User: The target is a DNA-binding response regulator from an unclassified Alcanivorax, possibly just one domain of it, and the binder is a nanobody. Everything said here about structure or binding is computed; nothing has been measured.

Target sequence: MKMPARLLVIEDDSVLSGHLLDYFSERHYLVSVCAEGPAGLDAATAGDYDLVLLDILLPGLNGLELLNALRQQSSVPVIVVSALGDEQARIQGLINGADDYLPKPFSMAELAVRVDAVCAGTGASGRAAMGISG
Starting binder sequence: QVQLVETGGGSVQAGDSLTLSCAASERISNIQGVGWYRQVPGKEREPVAALHVIVDTPNYADSVEGRFTISRDNAKNTMYLRMSSLKPEDTAVYYCAAAVLNPRGYLKDYWGQGTQVTVSS

Co-folded model of the target and the binder:
């Protein structure tokens, strides 16, 4: 464990982002929230995050466009969360480089299992490639 | 260009207590998390204790649980690690770290240069 795992939430719904902030902070995650696409892209590329939770429906920059731009610069894990529930939107998010897709509404418990799996539990620095260099 | 500086290291005997301090080179207003790490020569740096500043909830490595306490004095912009019941196995260079939310709204990590703790039998 280096520091507590760092979570970026890119979500314009302040009620949901507030719930995410509270829920994961209680689980020892460090959580940042961005409500707009351009600021979210900046944060995801310049910040030190272990996982990004990305809403596709954002003001300013479409979340799929954000994901596409992010993948040109970073391999940071991304879980897409979205009210767009049709199969085509889910497939497009995964094609654009999301590591997982979770439609709204979702339970915090289901999201937590997915987040914990990506971050390897107790605030690890992500899935550091333990044993790959050795 | 924030720098963290550890102080309070030294040589003690097994069973003794020691308190490490970590101060920033300039005031940091948006610290979200703080932590202590340690490194024995030839091994990787390992986490010891972490504190989520907003929830004020500490977390500890199993090997130090019940013996070490992380805390923070917001007024002095200083983080502490109180180490009690020290064992020879606690001998290491101890580093402090902070995750800071910068004015642009994203997290950056800052690290100290380390302080030596030596525990004799």
């Amino acid at each position: 464990m280096k520091m507590p795992a760092r979570l970026l939430v890119i979500e314009d719904d302040s009620v949901l982002s507030g719930h995410l902030l509270d829920y994961f902070s209680e689980r020892h995650y460090l959580v940042s929230v961005c409500a707009e696409g351009p600021a979210g892209l900046d944060a995801a590329t310049a910040g030190d995050y272990d996982l990004v939770l990305l809403d596709i429906l954002l003001p300013g920059l479409n979340g799929l466009e954000l994901l596409n731009a992010l993948r040109q610069q970073s391999s940071v894990p991304v879980i897409v969360v979205s009210a767009l529930g049709d199969e085509q939107a889910r497939i497009q998010g995964l094609i654009n480089g999301a590591d997982d897709y979770l439609p709204k509404p979702f339970s915090m418990a289901e999201l937590a299992v997915r987040v914990d799996a990506v971050c390897a539990g107790t605030g690890a620095s992500g899935r550091a490639a333990m044993g790959i260099s050795g | 260009q924030v720098q963290l500086v550890e102080t309070g290291g030294g040589s003690v005997q097994a069973g003794d207590s020691l308190t490490l301090s970590c101060a920033a080179s300039e005031r940091i207003s948006n610290i979200q998390g703080v932590g202590w790490y340690r490194q024995v020569p030839g091994k990787e740096r390992e986490p010891v204790a972490a504190l989520h500043v907003i929830v004020d909830t500490p977390n500890y490595a199993d090997s130090v649980e019940g013996r070490f306490t992380i805390s923070r004095d917001n007024a002095k912009n200083t983080m502490y690690l109180r180490m009690s019941s020290l064992k020879p196995e606690d001998t290491a260079v101890y580093y402090c770290a902070a995750a800071v939310l910068n004015p642009r709204g994203y997290l950056k990590d800052y690290w100290g240069q380390g302080t030596q703790v030596t525990v004799s039998s």

Numbering both chains sequentially, what happens with G33D in CDR1 together with D109N in CDR3?

Expert: Predicted binding is reduced, so the incumbent stays as the starting design. There, the binder's D109 forms a salt bridge with target R6, and its backbone hydrogen-bonds to target D48. G33 only grazes target M3 and L30. The model can't place the new design with confidence, so its contacts can't be compared. One plausible factor is that N109 has no charge to offer R6, but the pair isn't separated here.

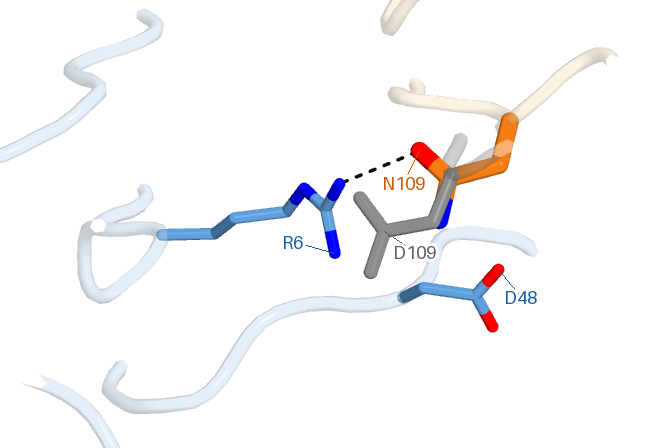
Close-up of D109N with target residues R6 and D48; the old side chain is gray, the new one orange and the target's residues blue. Throughout, dashed lines are the polar contacts of just the one model drawn; only those that persist from model to model count as bonds in the text.

User: What about three CDR2 replacements at once: H52N, V55A and T57R?

Expert: This design ranks lower than the incumbent, which is unchanged. In the incumbent, H52 packs against target S25, H28 and L30, and its side chain hydrogen-bonds to the backbone of Y29. V55 rests on S25, and T57 on H28. No reliable pose emerges for the trio. N52 and A55 are both smaller than the residues they replace, so they may fill this surface less well, though R57 could equally be involved.

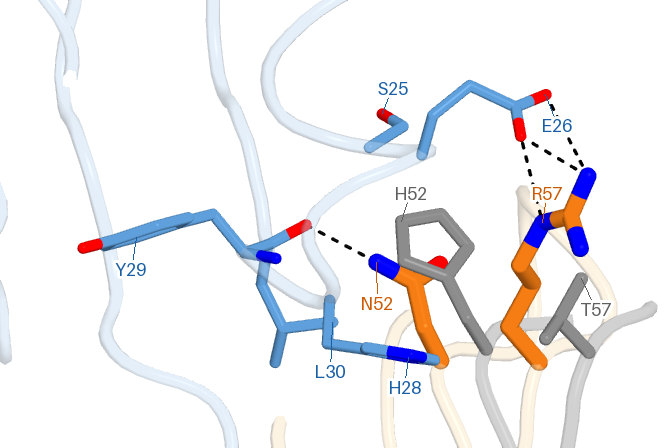
Close-up of H52N and T57R with target residues S25, E26, H28, Y29 and L30.

User: Next, N59Q in CDR2 with Y106L and D109R in CDR3?

Expert: The combination is predicted to be damaging, and the starting design remains the incumbent. Y106 lies against target A43, A46, G47 and Y49, D109 pairs with R6, and N59 makes only slight contact with M1 and H28. The new arrangement is not modelled confidently. R109 would bring a positive charge towards the positive R6, a likely problem, but the other two replacements can't be cleared.

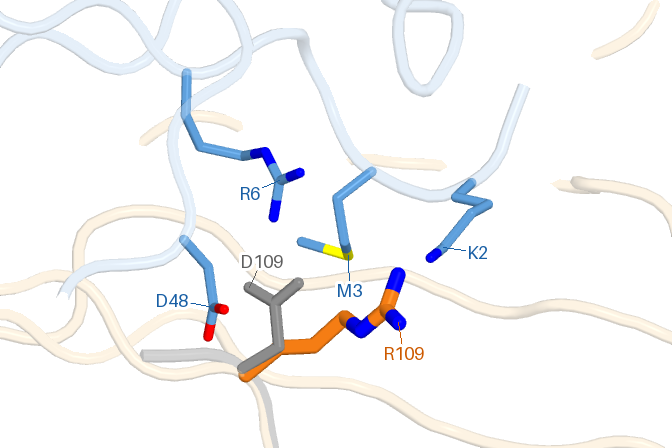
Close-up of D109R, laid onto the earlier design's pose, with target residues K2, M3, R6 and D48.

User: Now a single CDR3 replacement, L107F?

Expert: It is predicted to improve binding by a large margin, and F107 is carried forward in a new incumbent. Both side chains pack on target R6, L30 and Y49, but the phenylalanine is larger and aromatic, which may suit this patch better. The pose also shifts. L107's backbone hydrogen bonds to D48 and Y49 disappear, as does D109's to D48. In exchange, L101 now packs on S32, R104 forms a salt bridge with D42, and the backbone of G105 bonds to Y49.

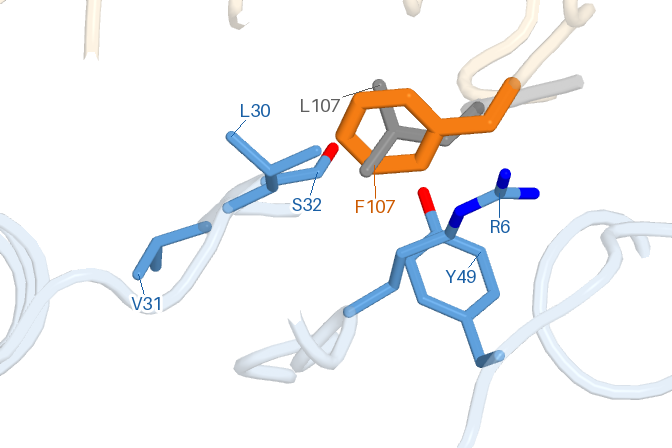
Close-up of L107F with target residues R6, L30, V31, S32 and Y49.

User: With F107 in place, how do A50K in CDR2 and G105T in CDR3 fare?

Expert: Far worse: the design is predicted to be strongly damaging, and the incumbent holds. A50 has only marginal contact with target M130, while G105 gives a backbone hydrogen bond to Y49. The model has no dependable placement for either new side chain. K50 may be unwelcome because it puts a charge near the apolar M130, but T105 arrived with it, so the blame can't be assigned.

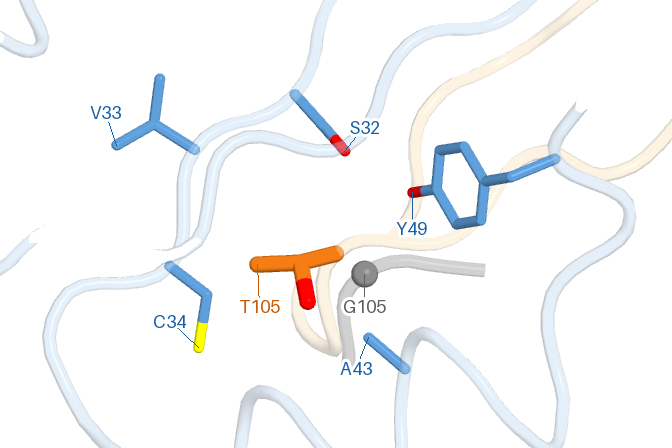
Close-up of G105T with target residues S32, V33, C34, A43 and Y49.

User: And three replacements within CDR3: R104P, Y106F and F107M?

Expert: Predicted binding is reduced, and none of the three is kept. P104 has no steady contact with the target, so R104's salt bridge with D42 is gone. F106 still packs on D42, A43 and A46, but loses tyrosine's hydrogen bond to D42 and its packing on G47. M107 keeps the packing on R6, L30 and Y49 and even regains a backbone-to-backbone hydrogen bond with D48. Weaker polar pairing with D42 is therefore the likelier cause, though the replacements aren't tested apart.

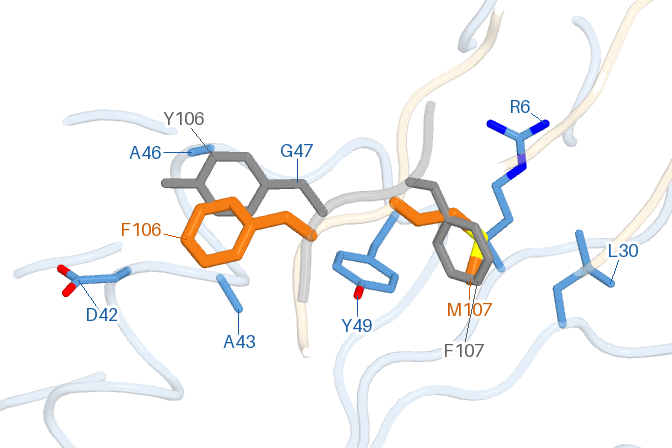
Close-up of F107M and Y106F with target residues R6, L30, D42, A43, A46, G47 and Y49.

User: What if F107V is paired with D109H?

Expert: This one ranks much lower, leaving the incumbent as it was. F107 covers target R6, L30 and Y49, and D109 holds its salt bridge with R6. The variant's pose is too uncertain to read. Histidine lacks aspartate's negative charge, which probably costs the pairing with R6. V107 is also much smaller than phenylalanine, and the two effects can't be told apart.

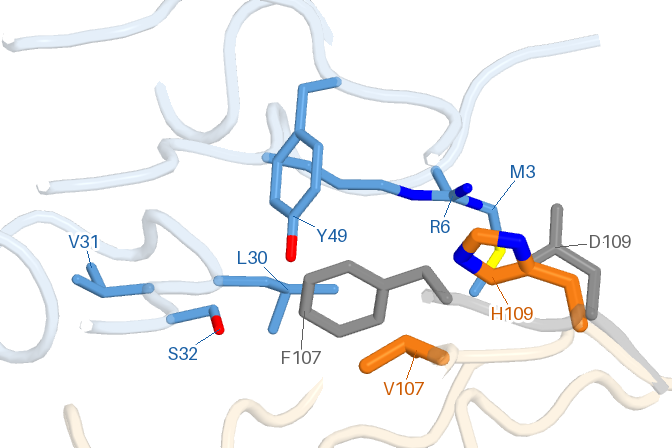
Close-up of F107V and D109H, laid onto the earlier design's pose, with target residues M3, R6, L30, V31, S32 and Y49.

User: How about Q32E in CDR1 with L101Y in CDR3?

Expert: Together they are predicted to impair binding severely, and neither is adopted. Y101 merely brushes target S32, where L101 packed; E32 still has only slight contact with L30. Elsewhere, V55 loses its packing on E26, G105 its backbone hydrogen bond to Y49, and Y106 its hydrogen bond to D42. A few packing contacts appear in return, including F107 on V31. Tyrosine may be too bulky at 101, but that is a guess from a paired change.

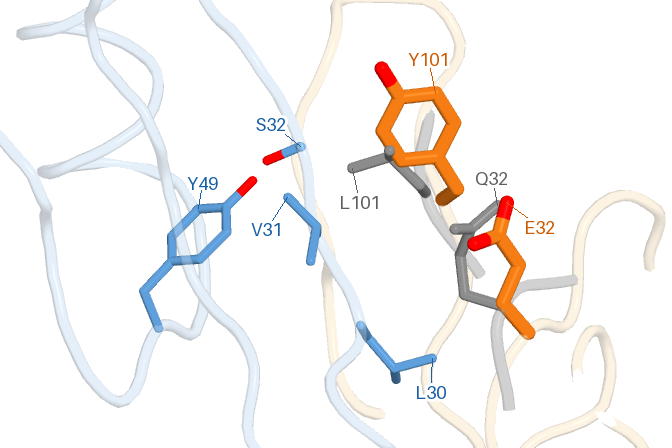
Close-up of L101Y and Q32E with target residues L30, V31, S32 and Y49.

User: Then G33Q in CDR1 with I54L and T57R in CDR2?

Expert: The trio is predicted to be advantageous, and all three replacements join F107 in the new incumbent. Q33 packs on target P4 and L30, which G33 scarcely reached. L54 packs on L21, where I54 had no steady contact. R57 forms a salt bridge with E26 and packs on H28. Opposite charges at 57 and E26 offer a sensible explanation, but the pose shifts too, with N59 now on M1 and W111 on G131, so the gain belongs to the group.

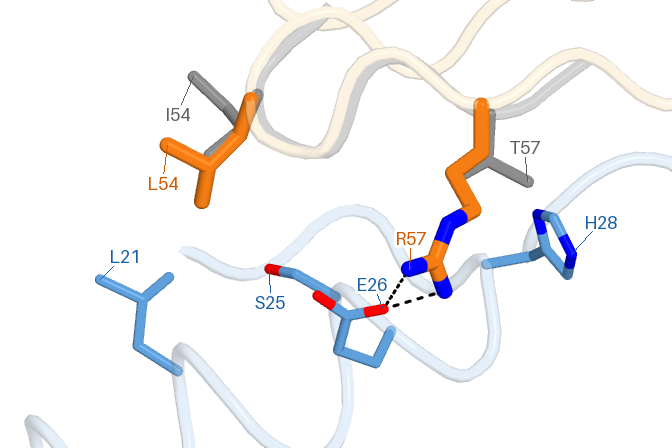
Close-up of T57R and I54L with target residues L21, S25, E26 and H28.

User: What does D109N do by itself?

Expert: Alone, it is predicted to be highly damaging, and D109 stays. N109 still hydrogen-bonds to target R6, but the salt bridge is gone. The replacement also removes a negative charge sitting close to the negative D48, yet that relief evidently doesn't compensate. The simplest inference is that the charge pairing with R6 matters more.

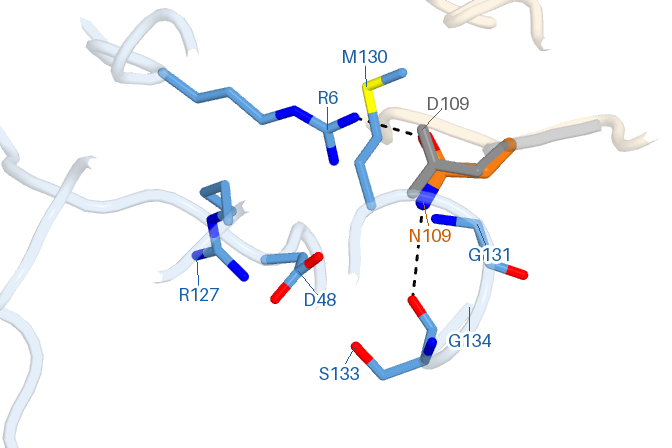
Close-up of D109N with target residues R6, D48, R127, M130, G131, S133 and G134.

User: And G105V, also in CDR3?

Expert: Predicted binding is improved, so V105 enters the incumbent. Its backbone keeps the hydrogen bond to target Y49, and its new side chain packs on C34. L101 gives up its packing on S32 in the process. The added apolar surface against C34 probably accounts for the gain.

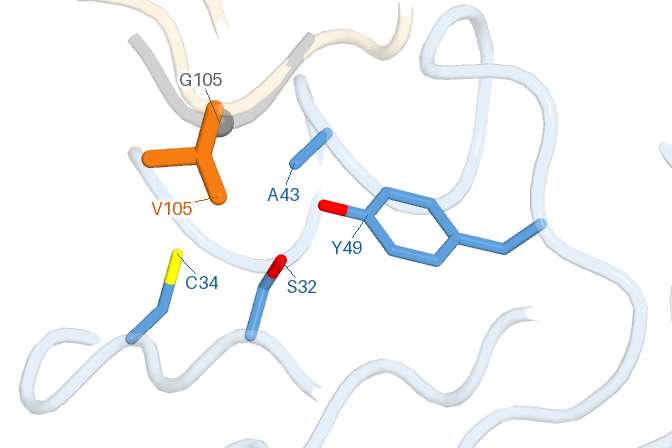
Close-up of G105V with target residues S32, C34, A43 and Y49.

User: Next, N59Y in CDR2 and L101N in CDR3?

Expert: That design falls far below the incumbent, which doesn't change. N59 packs on target M1, while L101 has only light contact with S32 and Y49. With no trustworthy pose for the variant, the contacts don't explain so large a loss. Y59 is much bulkier and N101 more polar than what they replace; either could be responsible.

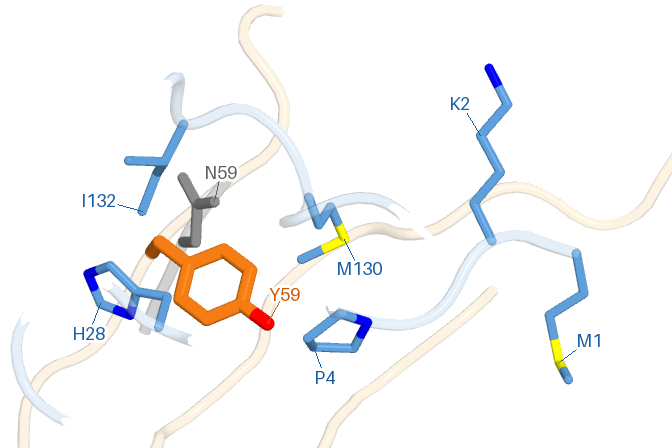
Close-up of N59Y with target residues M1, K2, P4, H28, M130 and I132.

User: D109E keeps the negative charge. How does it do?

Expert: It is predicted to be severely damaging, so aspartate remains. D109 forms the salt bridge with target R6 while lying close to D48. Glutamate carries the same charge on a longer side chain, so size seems to matter here as well as charge. The model doesn't settle on a pose that would show how E109 sits.

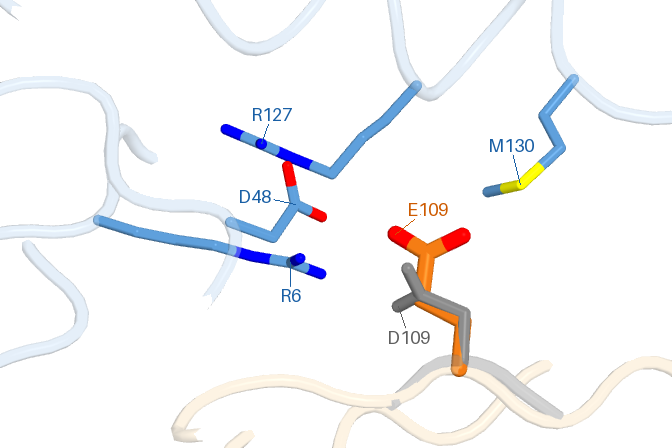
Close-up of D109E, laid onto the earlier design's pose, with target residues R6, D48, R127 and M130.

User: What about G35S in CDR1 with L54Y in CDR2?

Expert: The pair ranks higher, and S35 and Y54 are both carried forward. Y54 keeps L54's packing on target L21, extends it to D22 and S25, and adds a hydrogen bond to D22. S35 only skims M3, though A50 now packs there. H52 and R57 lose their packing on H28. Tyrosine's mix of aromatic surface and polar group suits these neighbors, but S35's share is unresolved.

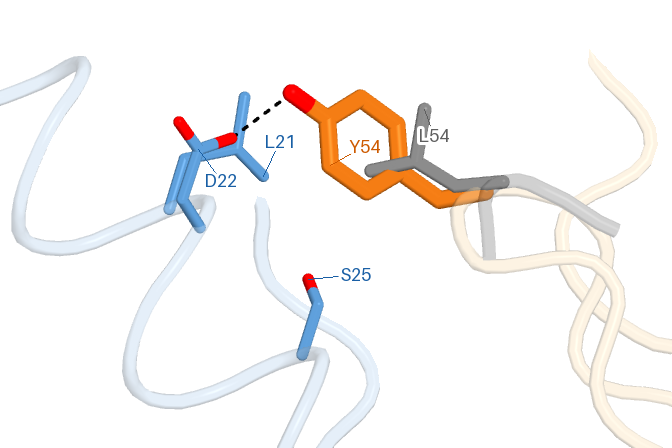
Close-up of L54Y with target residues L21, D22 and S25.

User: And Y106K in CDR3?

Expert: It is predicted to be tolerated, with binding essentially unchanged, so the incumbent keeps Y106. The lysine trades tyrosine's hydrogen bond to target D42 for a salt bridge with it, and its side chain hydrogen-bonds to the backbone of D42 and T45. It still packs on D42, A43 and G47 but not A46. The new charge pairing may offset the lost aromatic packing.

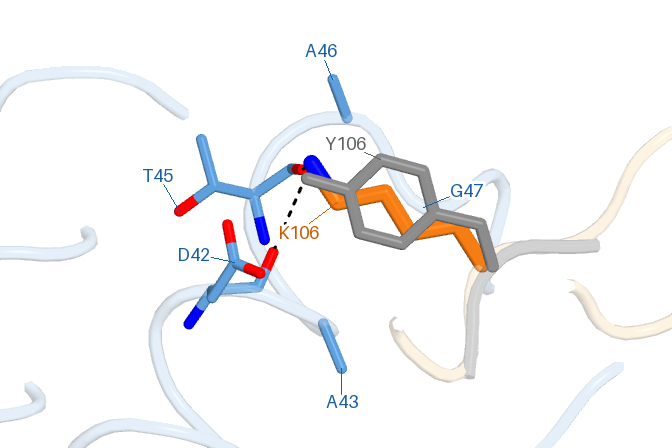
Close-up of Y106K with target residues D42, A43, T45, A46 and G47.

User: How do A99R and L101I, both in CDR3, compare?

Expert: They are predicted to be strongly damaging together, and neither is retained. A99 lightly touches target R6 and L30, and L101 packs on S32. The variant isn't placed confidently. R99 would add positive charge near the positive R6, a reasonable suspect, but I101 can't be excluded.

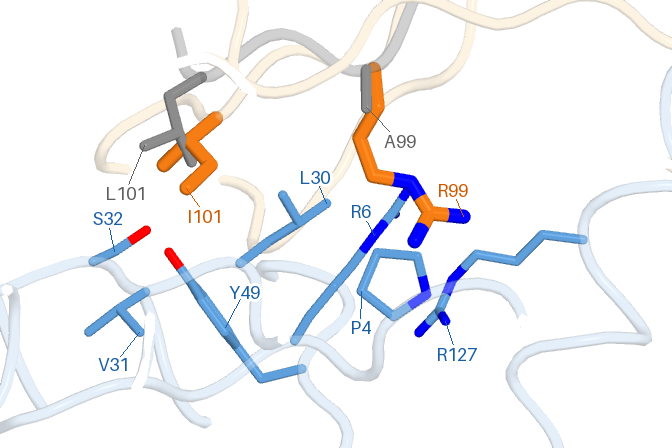
Close-up of L101I and A99R, laid onto the earlier design's pose, with target residues P4, R6, L30, V31, S32, Y49 and R127.

User: Which design finishes on top, then?

Expert: The one carrying Q33, S35, Y54, R57, V105 and F107. It is predicted to bind far better than the starting design, with a confidently modelled interface.

Final binder sequence: QVQLVETGGGSVQAGDSLTLSCAASERISNIQQVSWYRQVPGKEREPVAALHVYVDRPNYADSVEGRFTISRDNAKNTMYLRMSSLKPEDTAVYYCAAAVLNPRVYFKDYWGQGTQVTVSS

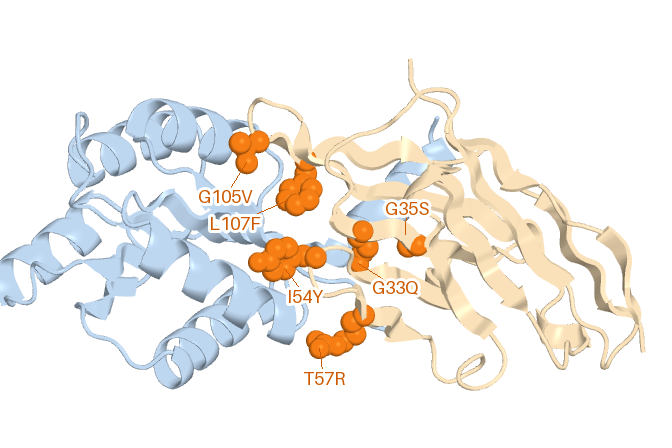
The whole final complex, with the target pale blue, the binder pale orange and the side chains that differ from the start shown as orange spheres.

User: What does this target want from a binder?

Expert: The predictions favor a CDR3 built around F107 and D109. Position 107 calls for a large aromatic side chain over target R6, L30 and Y49; phenylalanine's advantage over leucine is shown alone, while methionine and valine appear only in losing combinations. Position 109 calls for aspartate, since asparagine and glutamate each fail alone, and arginine and histidine fail in company.

Around them, V105 adds apolar packing on C34. Position 106 needs a side chain that can pair with D42, and tyrosine and lysine serve about equally. R104 also pairs with D42, though its loss is tested only within a group.

In CDR2, Y54 suits L21, D22 and S25, and R57 suits E26, while H52 and V55 appear worth keeping. In CDR1, Q33 reaches P4 and L30. These lessons are less certain, because the replacements came in groups.

What to avoid: any change at D109, and probably added positive charge near R6. Leucine at 101 also looks best left alone: tyrosine, asparagine and isoleucine all appear in losing designs, though never by themselves.